Tuning a minibinder against a bacterial DUF86 domain-containing protein

The target is a bacterial DUF86 domain-containing protein: MNSKTLRVPDYLGHILQAIDRIQAYTDQASKQAFVDNAQLQDAVIRNLEIIGEASRNVQLHGPDLIAQHQDIPWSALYAMRNRISHGYWSVDLEIVWTVVQRDLPDLRVQLQSLVSQLKA

The starting design is an 87-residue minibinder: MSELEKVLKYFVELIPHGIFKWLLLGLADESDSQEIKEAAEKVVKIPPIPGALPPTKEELIKDLSSVIKSEKDRKRHIEAFLPFARQ

A model of the two together, with the target as the first chain:
Amino acid sequence: MNSKTLRVPDYLGHILQAIDRIQAYTDQASKQAFVDNAQLQDAVIRNLEIIGEASRNVQLHGPDLIAQHQDIPWSALYAMRNRISHGYWSVDLEIVWTVVQRDLPDLRVQLQSLVSQLKA
Amino acid sequence: MSELEKVLKYFVELIPHGIFKWLLLGLADESDSQEIKEAAEKVVKIPPIPGALPPTKEELIKDLSSVIKSEKDRKRHIEAFLPFARQ
């Protein structure tokens, strides 16, 4: 194993960075502006894929962490990524908007807390 | 409405997370069951009930076991849904 192998804190960092990018992209956007802007949709959806992929890597490389933090919906985040990869145009933009507005802020708080615990 | 749809509608109404709807669709994508695929696509349109309490873990296990016949699909749904249950 080389020193460049990603570890669980690296994957958690990827999730937090992707959430921050989505929040920056959607700052000041209304729901209607989001629904009418394909470029914004693509940018958000790409970062949702990153979140899902990184969540899978946390599951694979940190099963004890997953068992201790089952309030975080790790498998649902990966299911999100898999749904997007099966056909972007079939993705319900209302669900995407709800995830961005409700789920991602809560997830960010949970993951920041988790990262702080790992450093303590 | 099928019994599967009724059970999934109940969970969608009690679990106010958009990511839960994505989970339903993702599990449906991995299933060979057309009934599961159709039910998932229908129920994700239903808004959650404000202020509702999520189902208990016991309710989730009981209700999903009663409507999903495939052992593989049943196990996958139960394991994926448990993080959204109360206590």

Every structure and every verdict on binding here comes from computation, not measurement.

1. Is the binder mutation V44→S predicted to be affinity-enhancing, affinity-reducing or neutral? Neutral, so the starting design remains the best design so far. Neither side chain at this helix 3 position holds steady contact with the target, and losing the contact between binder W22 and target I84 has no evident cost.

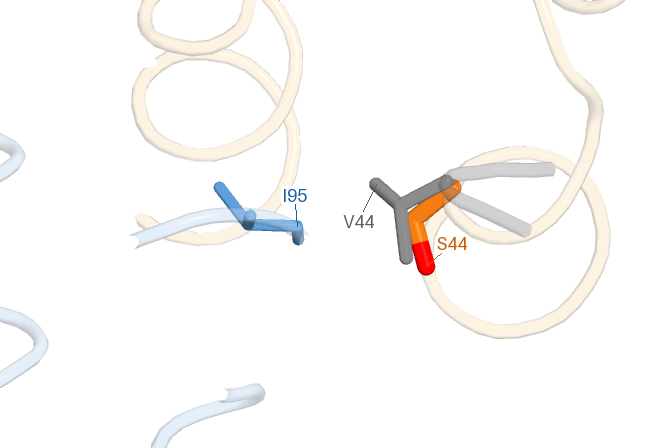
V44→S near target I95, with the old side chain in gray, the new one in orange and the target in blue. These views use one predicted model apiece and draw its polar contacts as dashes; the text follows the consensus of the predictions, so the two can differ.

2. Would swapping the best design so far for the L23→I variant improve predicted binding? No, it is a setback, and leucine stays. In the binder's helix 2, L23 rests against target A76, while the variant cannot be placed reliably. Isoleucine branches next to the backbone, which may be awkward here.

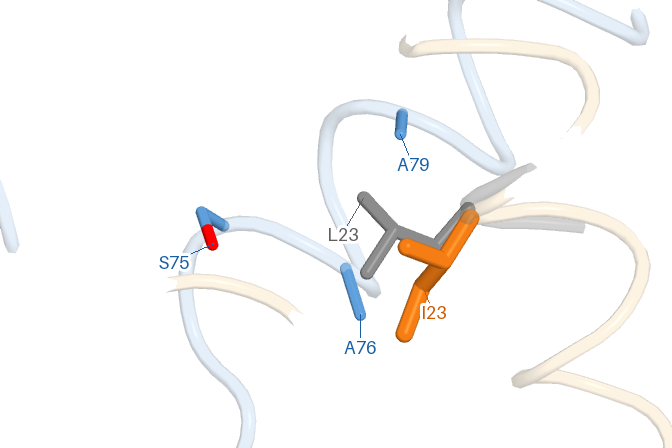
L23→I beside target S75, A76 and A79.

3. Does I19→Y raise, lower or preserve modelled binding? It preserves it, and the mutation is not kept. This helix 2 residue trades target A76 and M80 for P73 and V99, retaining L77 and its backbone hydrogen bond to D103. The site seems to have room for a ring.

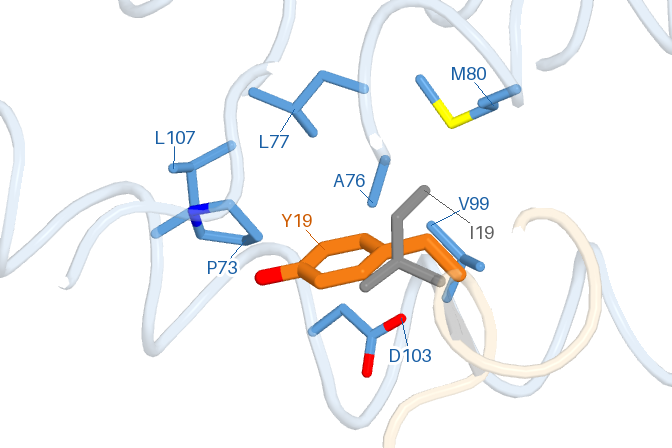
I19→Y among target P73, A76, L77, M80, V99 and D103.

4. Is the L25→Y variant expected to lose affinity? No, predicted affinity is preserved, and the design stays as it is. Both side chains lie against target R83 from helix 2, and the larger ring finds no new partner.

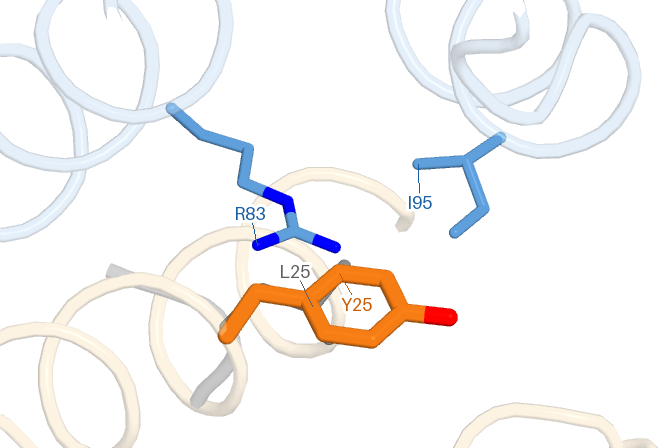
L25→Y with target R83 and I95.

5. Does A80→H leave computed affinity intact? Yes, and with no gain, alanine stays. Histidine turns a glancing contact between the binder's helix 5 and target S75 into a fuller one, which apparently adds little.

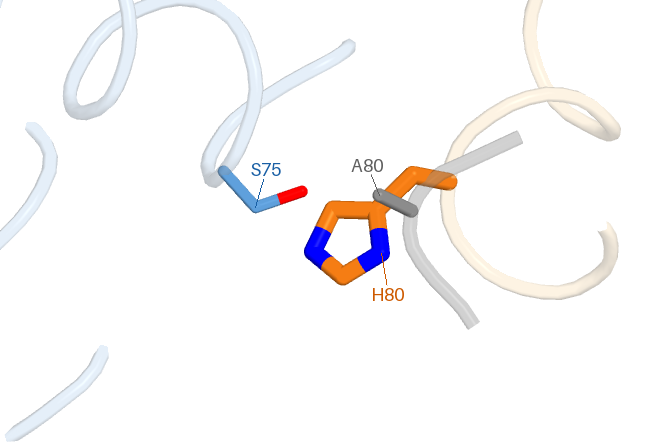
A80→H next to target S75.

6. Does L25→P count as enhancing, reducing or neutral for predicted affinity? Neutral, and it is set aside. Proline still meets target R83, although binder E41 loses its salt bridge to that arginine. Proline often disrupts helices, and the contacts do not explain why it is tolerated here.

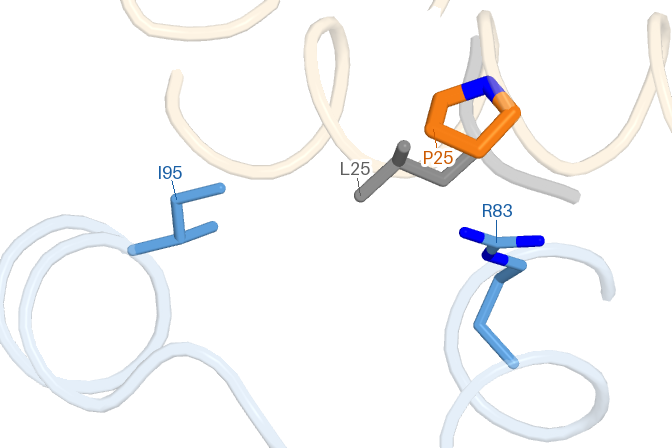
L25→P with target R83 and I95.

7. Would adopting G18→K improve modelled binding? No, it is a step backward, so glycine remains. The backbone of G18, in helix 2, forms a hydrogen bond to target D103, whereas the lysine variant has no dependable bound arrangement. A long side chain may obstruct this close approach.

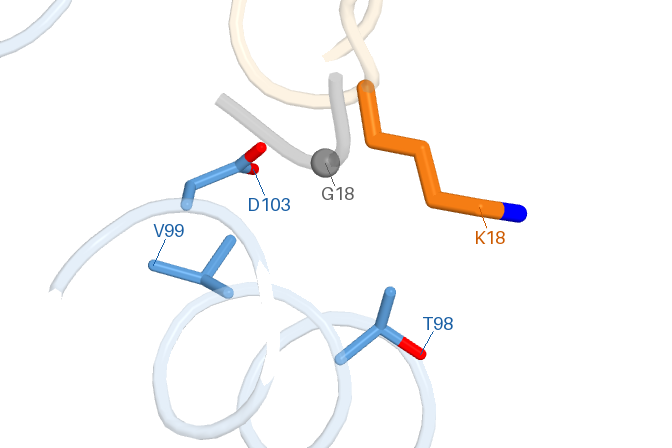
G18→K near target T98, V99 and D103.

8. Does P83→N strengthen, weaken or maintain predicted binding? It maintains it, and the design is unchanged. In helix 5, proline only grazes target Q70, while asparagine settles against target P73, a shift with no apparent benefit.

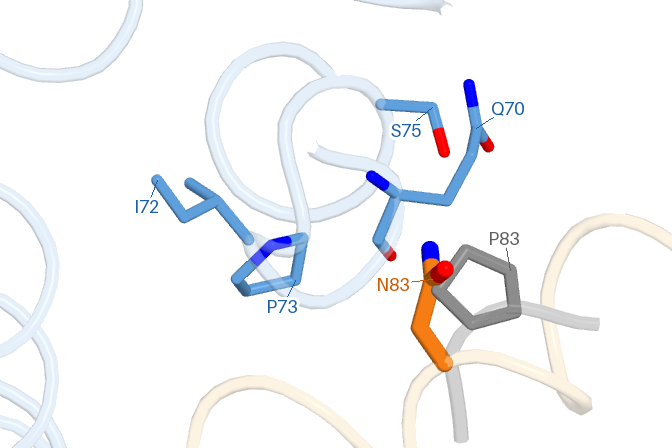
P83→N alongside target Q70, I72, P73 and S75.

9. Does the F84→I variant lose computed affinity? Yes, it does, and phenylalanine is retained. Its ring reaches from helix 5 to target P73 and A76, whereas the variant's placement is uncertain. A broad aromatic face probably covers this nonpolar patch better than a short, branched chain.

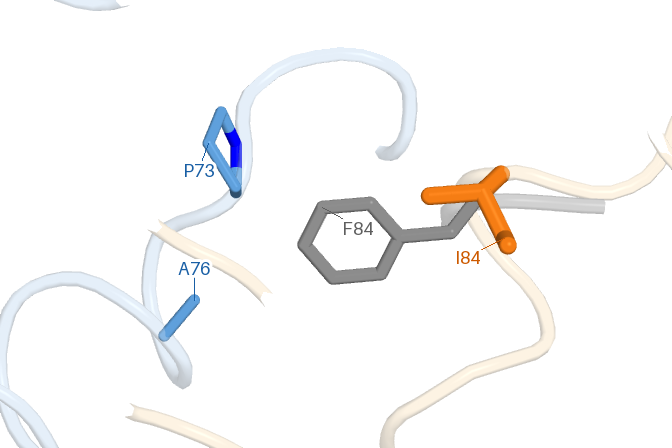
F84→I facing target P73 and A76.

10. Does E30→D leave expected affinity intact? Yes, it holds level, and glutamate stays. From helix 2, E30 merely brushes target N82, and the shorter aspartate has no lasting target contact. There seems to be little to lose.

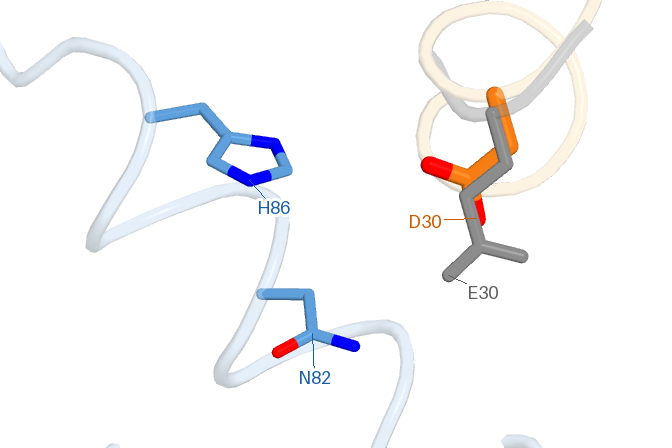
E30→D near target N82 and H86.

11. Is L23→Q predicted to enhance affinity, reduce it or be neutral? It is neutral and is not carried forward. Glutamine keeps the contact with target A76 and adds a hydrogen bond to target S75, while binder W22 parts from target I84. The new bond may only repay the cost of stripping water from the amide.

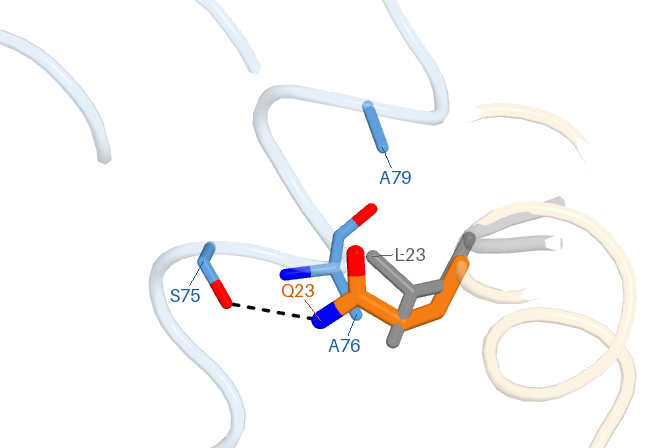
L23→Q beside target S75, A76 and A79.

12. Would switching to the W22→L variant improve predicted binding? Yes, greatly, and it becomes the best design so far. From helix 2, tryptophan spreads across target M80, R83, I84, V91, I95, V96 and V99, while leucine nestles against M80 and I95. A long list of neighbors need not mean a comfortable fit. The bulky indole may wedge the helix away from the target, whereas leucine could supply nonpolar contact without crowding.

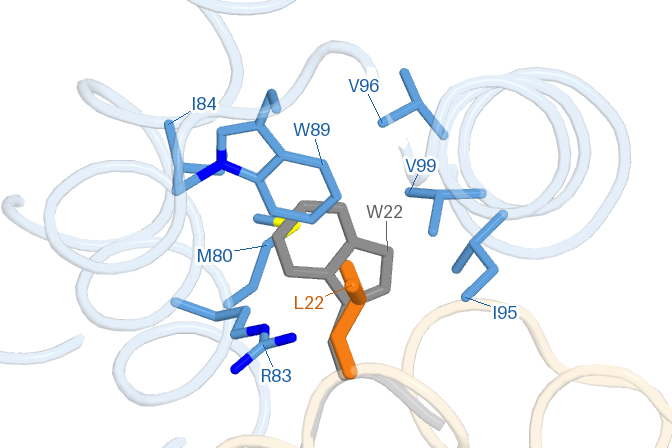
W22→L among target M80, R83, I84, W89, I95, V96 and V99.

13. Does adding G18→N raise, lower or preserve computed binding? It lowers it sharply and is dropped. Asparagine keeps the backbone hydrogen bond to target D103, bonds to it through the side chain too, and touches target T98 and V99. Binder V44 also reaches target I95. However, binder P16 loses its packing and backbone hydrogen bond with target R102, and binder H17 loses its hydrogen bond to D103. Making room for a side chain seems to displace the adjoining loop.

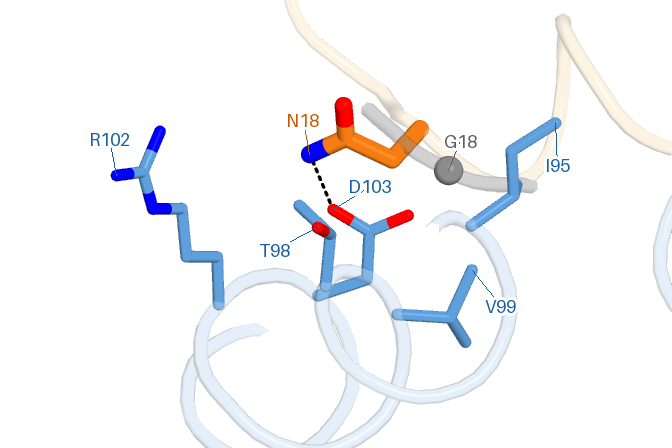
G18→N with target I95, T98, V99, R102 and D103.

14. Does the I19→F variant lose modelled affinity? No, it gains, and F19 joins L22 in the best design so far. At this stage isoleucine touches target A76, L77, V99 and D103. Phenylalanine keeps these and the backbone hydrogen bond to D103, and extends to target P73, M80 and L107. Binder L23 also meets target S75, although binder P16 and H17 lose their hydrogen bonds to target R102 and D103.
The ring probably fills this largely nonpolar pocket better. Tyrosine's neutral result could reflect its hydroxyl or the presence of binder W22 in that variant.

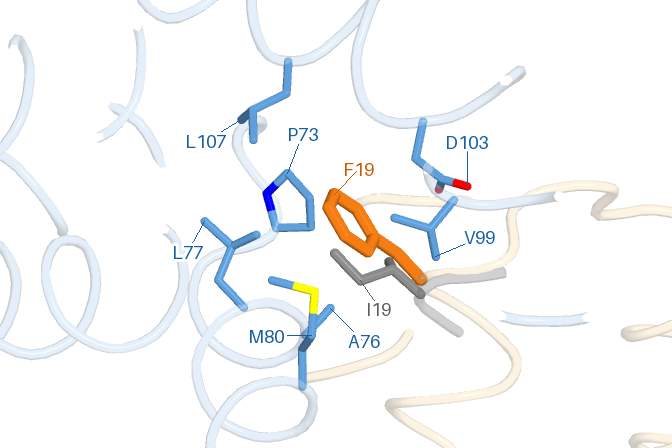
I19→F among target P73, A76, L77, M80, V99, D103 and L107.

15. Does G18→M leave predicted affinity intact? No, it drops steeply, and glycine stays. Methionine retains the backbone hydrogen bond to target D103 and reaches target I95, T98 and V99. Yet binder P16, H17 and K21 lose their contacts with target R102, D103 and I95, respectively. Charged, polar and nonpolar replacements all fare worse here, suggesting a shortage of space.

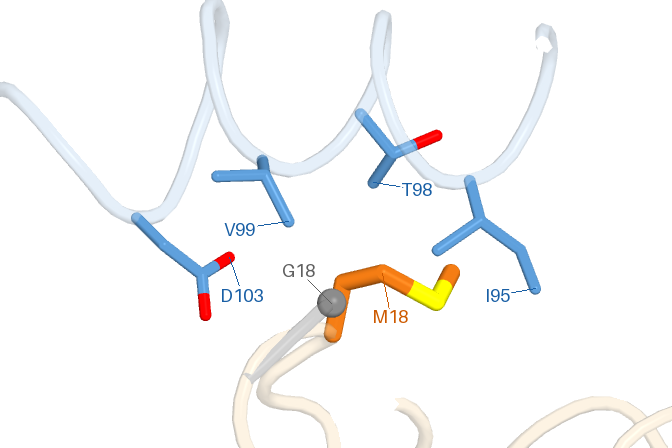
G18→M near target I95, T98, V99 and D103.

16. Would replacing the best design so far with the L23→A variant improve computed binding? Yes, by a wide margin, and A23 is carried forward. Leucine touches target S75 and A76, and alanine only A76. Elsewhere, binder L27 gains target A79 and binder E79 gains target S75. Binder F19 exchanges target P73 and A76 for L104, and binder L22 leaves target W89. Small, helix-friendly alanine may let the binder sit closer than leucine, isoleucine or glutamine allows.

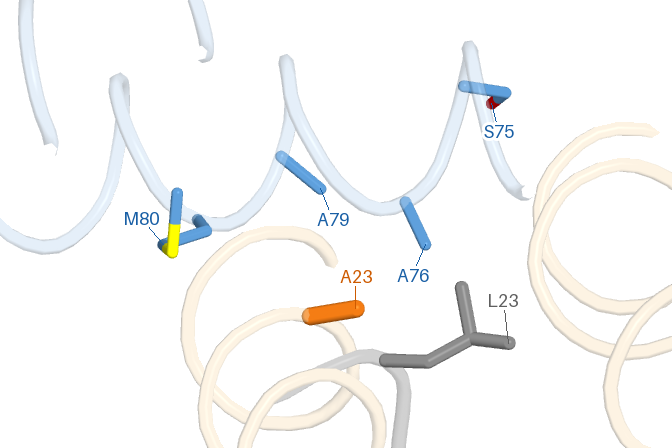
L23→A beside target S75, A76, A79 and M80.

17. Does E30→N increase, decrease or preserve expected binding? It preserves it, so glutamate is kept. E30 now lies against target N82 and forms a hydrogen bond to it, while asparagine only skims it. That bond appears to contribute little.

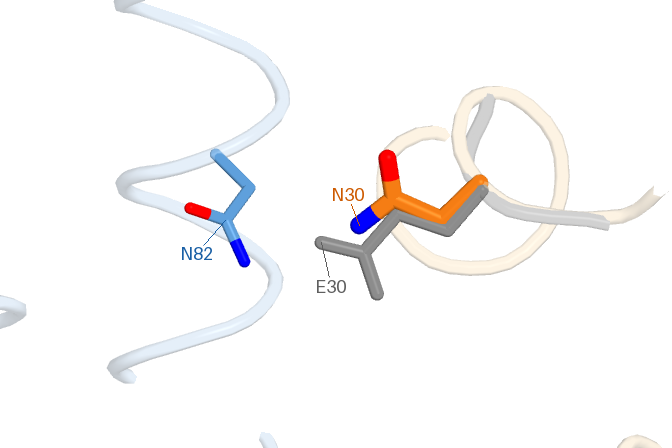
E30→N next to target N82.

The best design overall carries I19→F/W22→L/L23→A and is predicted to bind far better than the start, with a confidently modelled interface: MSELEKVLKYFVELIPHGFFKLALLGLADESDSQEIKEAAEKVVKIPPIPGALPPTKEELIKDLSSVIKSEKDRKRHIEAFLPFARQ

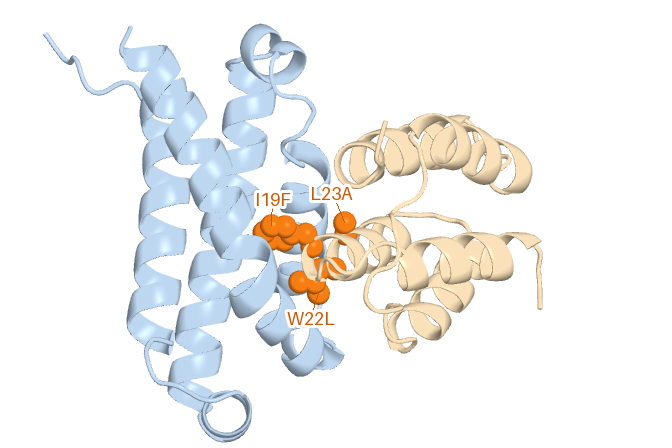
The whole final complex, with the target in pale blue, the binder in pale orange and the side chains from I19→F/W22→L/L23→A as orange spheres.

The predictions favor a binder whose helix 2 fits closely against the target's helices. That means glycine at binder position 18, with its backbone bonded to target D103, and phenylalanine at 19, in the pocket lined by target L77, M80, V99, L104 and L107. Binder position 22 does better with a medium-sized leucine against target M80 and I95, and 23 with a small alanine against target A76. On helix 5, an aromatic ring at 84 is favored over target P73 and A76.

Binder D29 and E41 form salt bridges with target R83, but neither is mutated here, so their worth is uncertain. Binder positions 25, 30, 44, 80 and 83 tolerate the mutations tried without predicted gain. The predictions argue against adding a side chain at 18, using tryptophan at 22, or placing isoleucine at 23 or 84. They favor bulk where a pocket can receive it, and small residues where the helices appear to meet closely.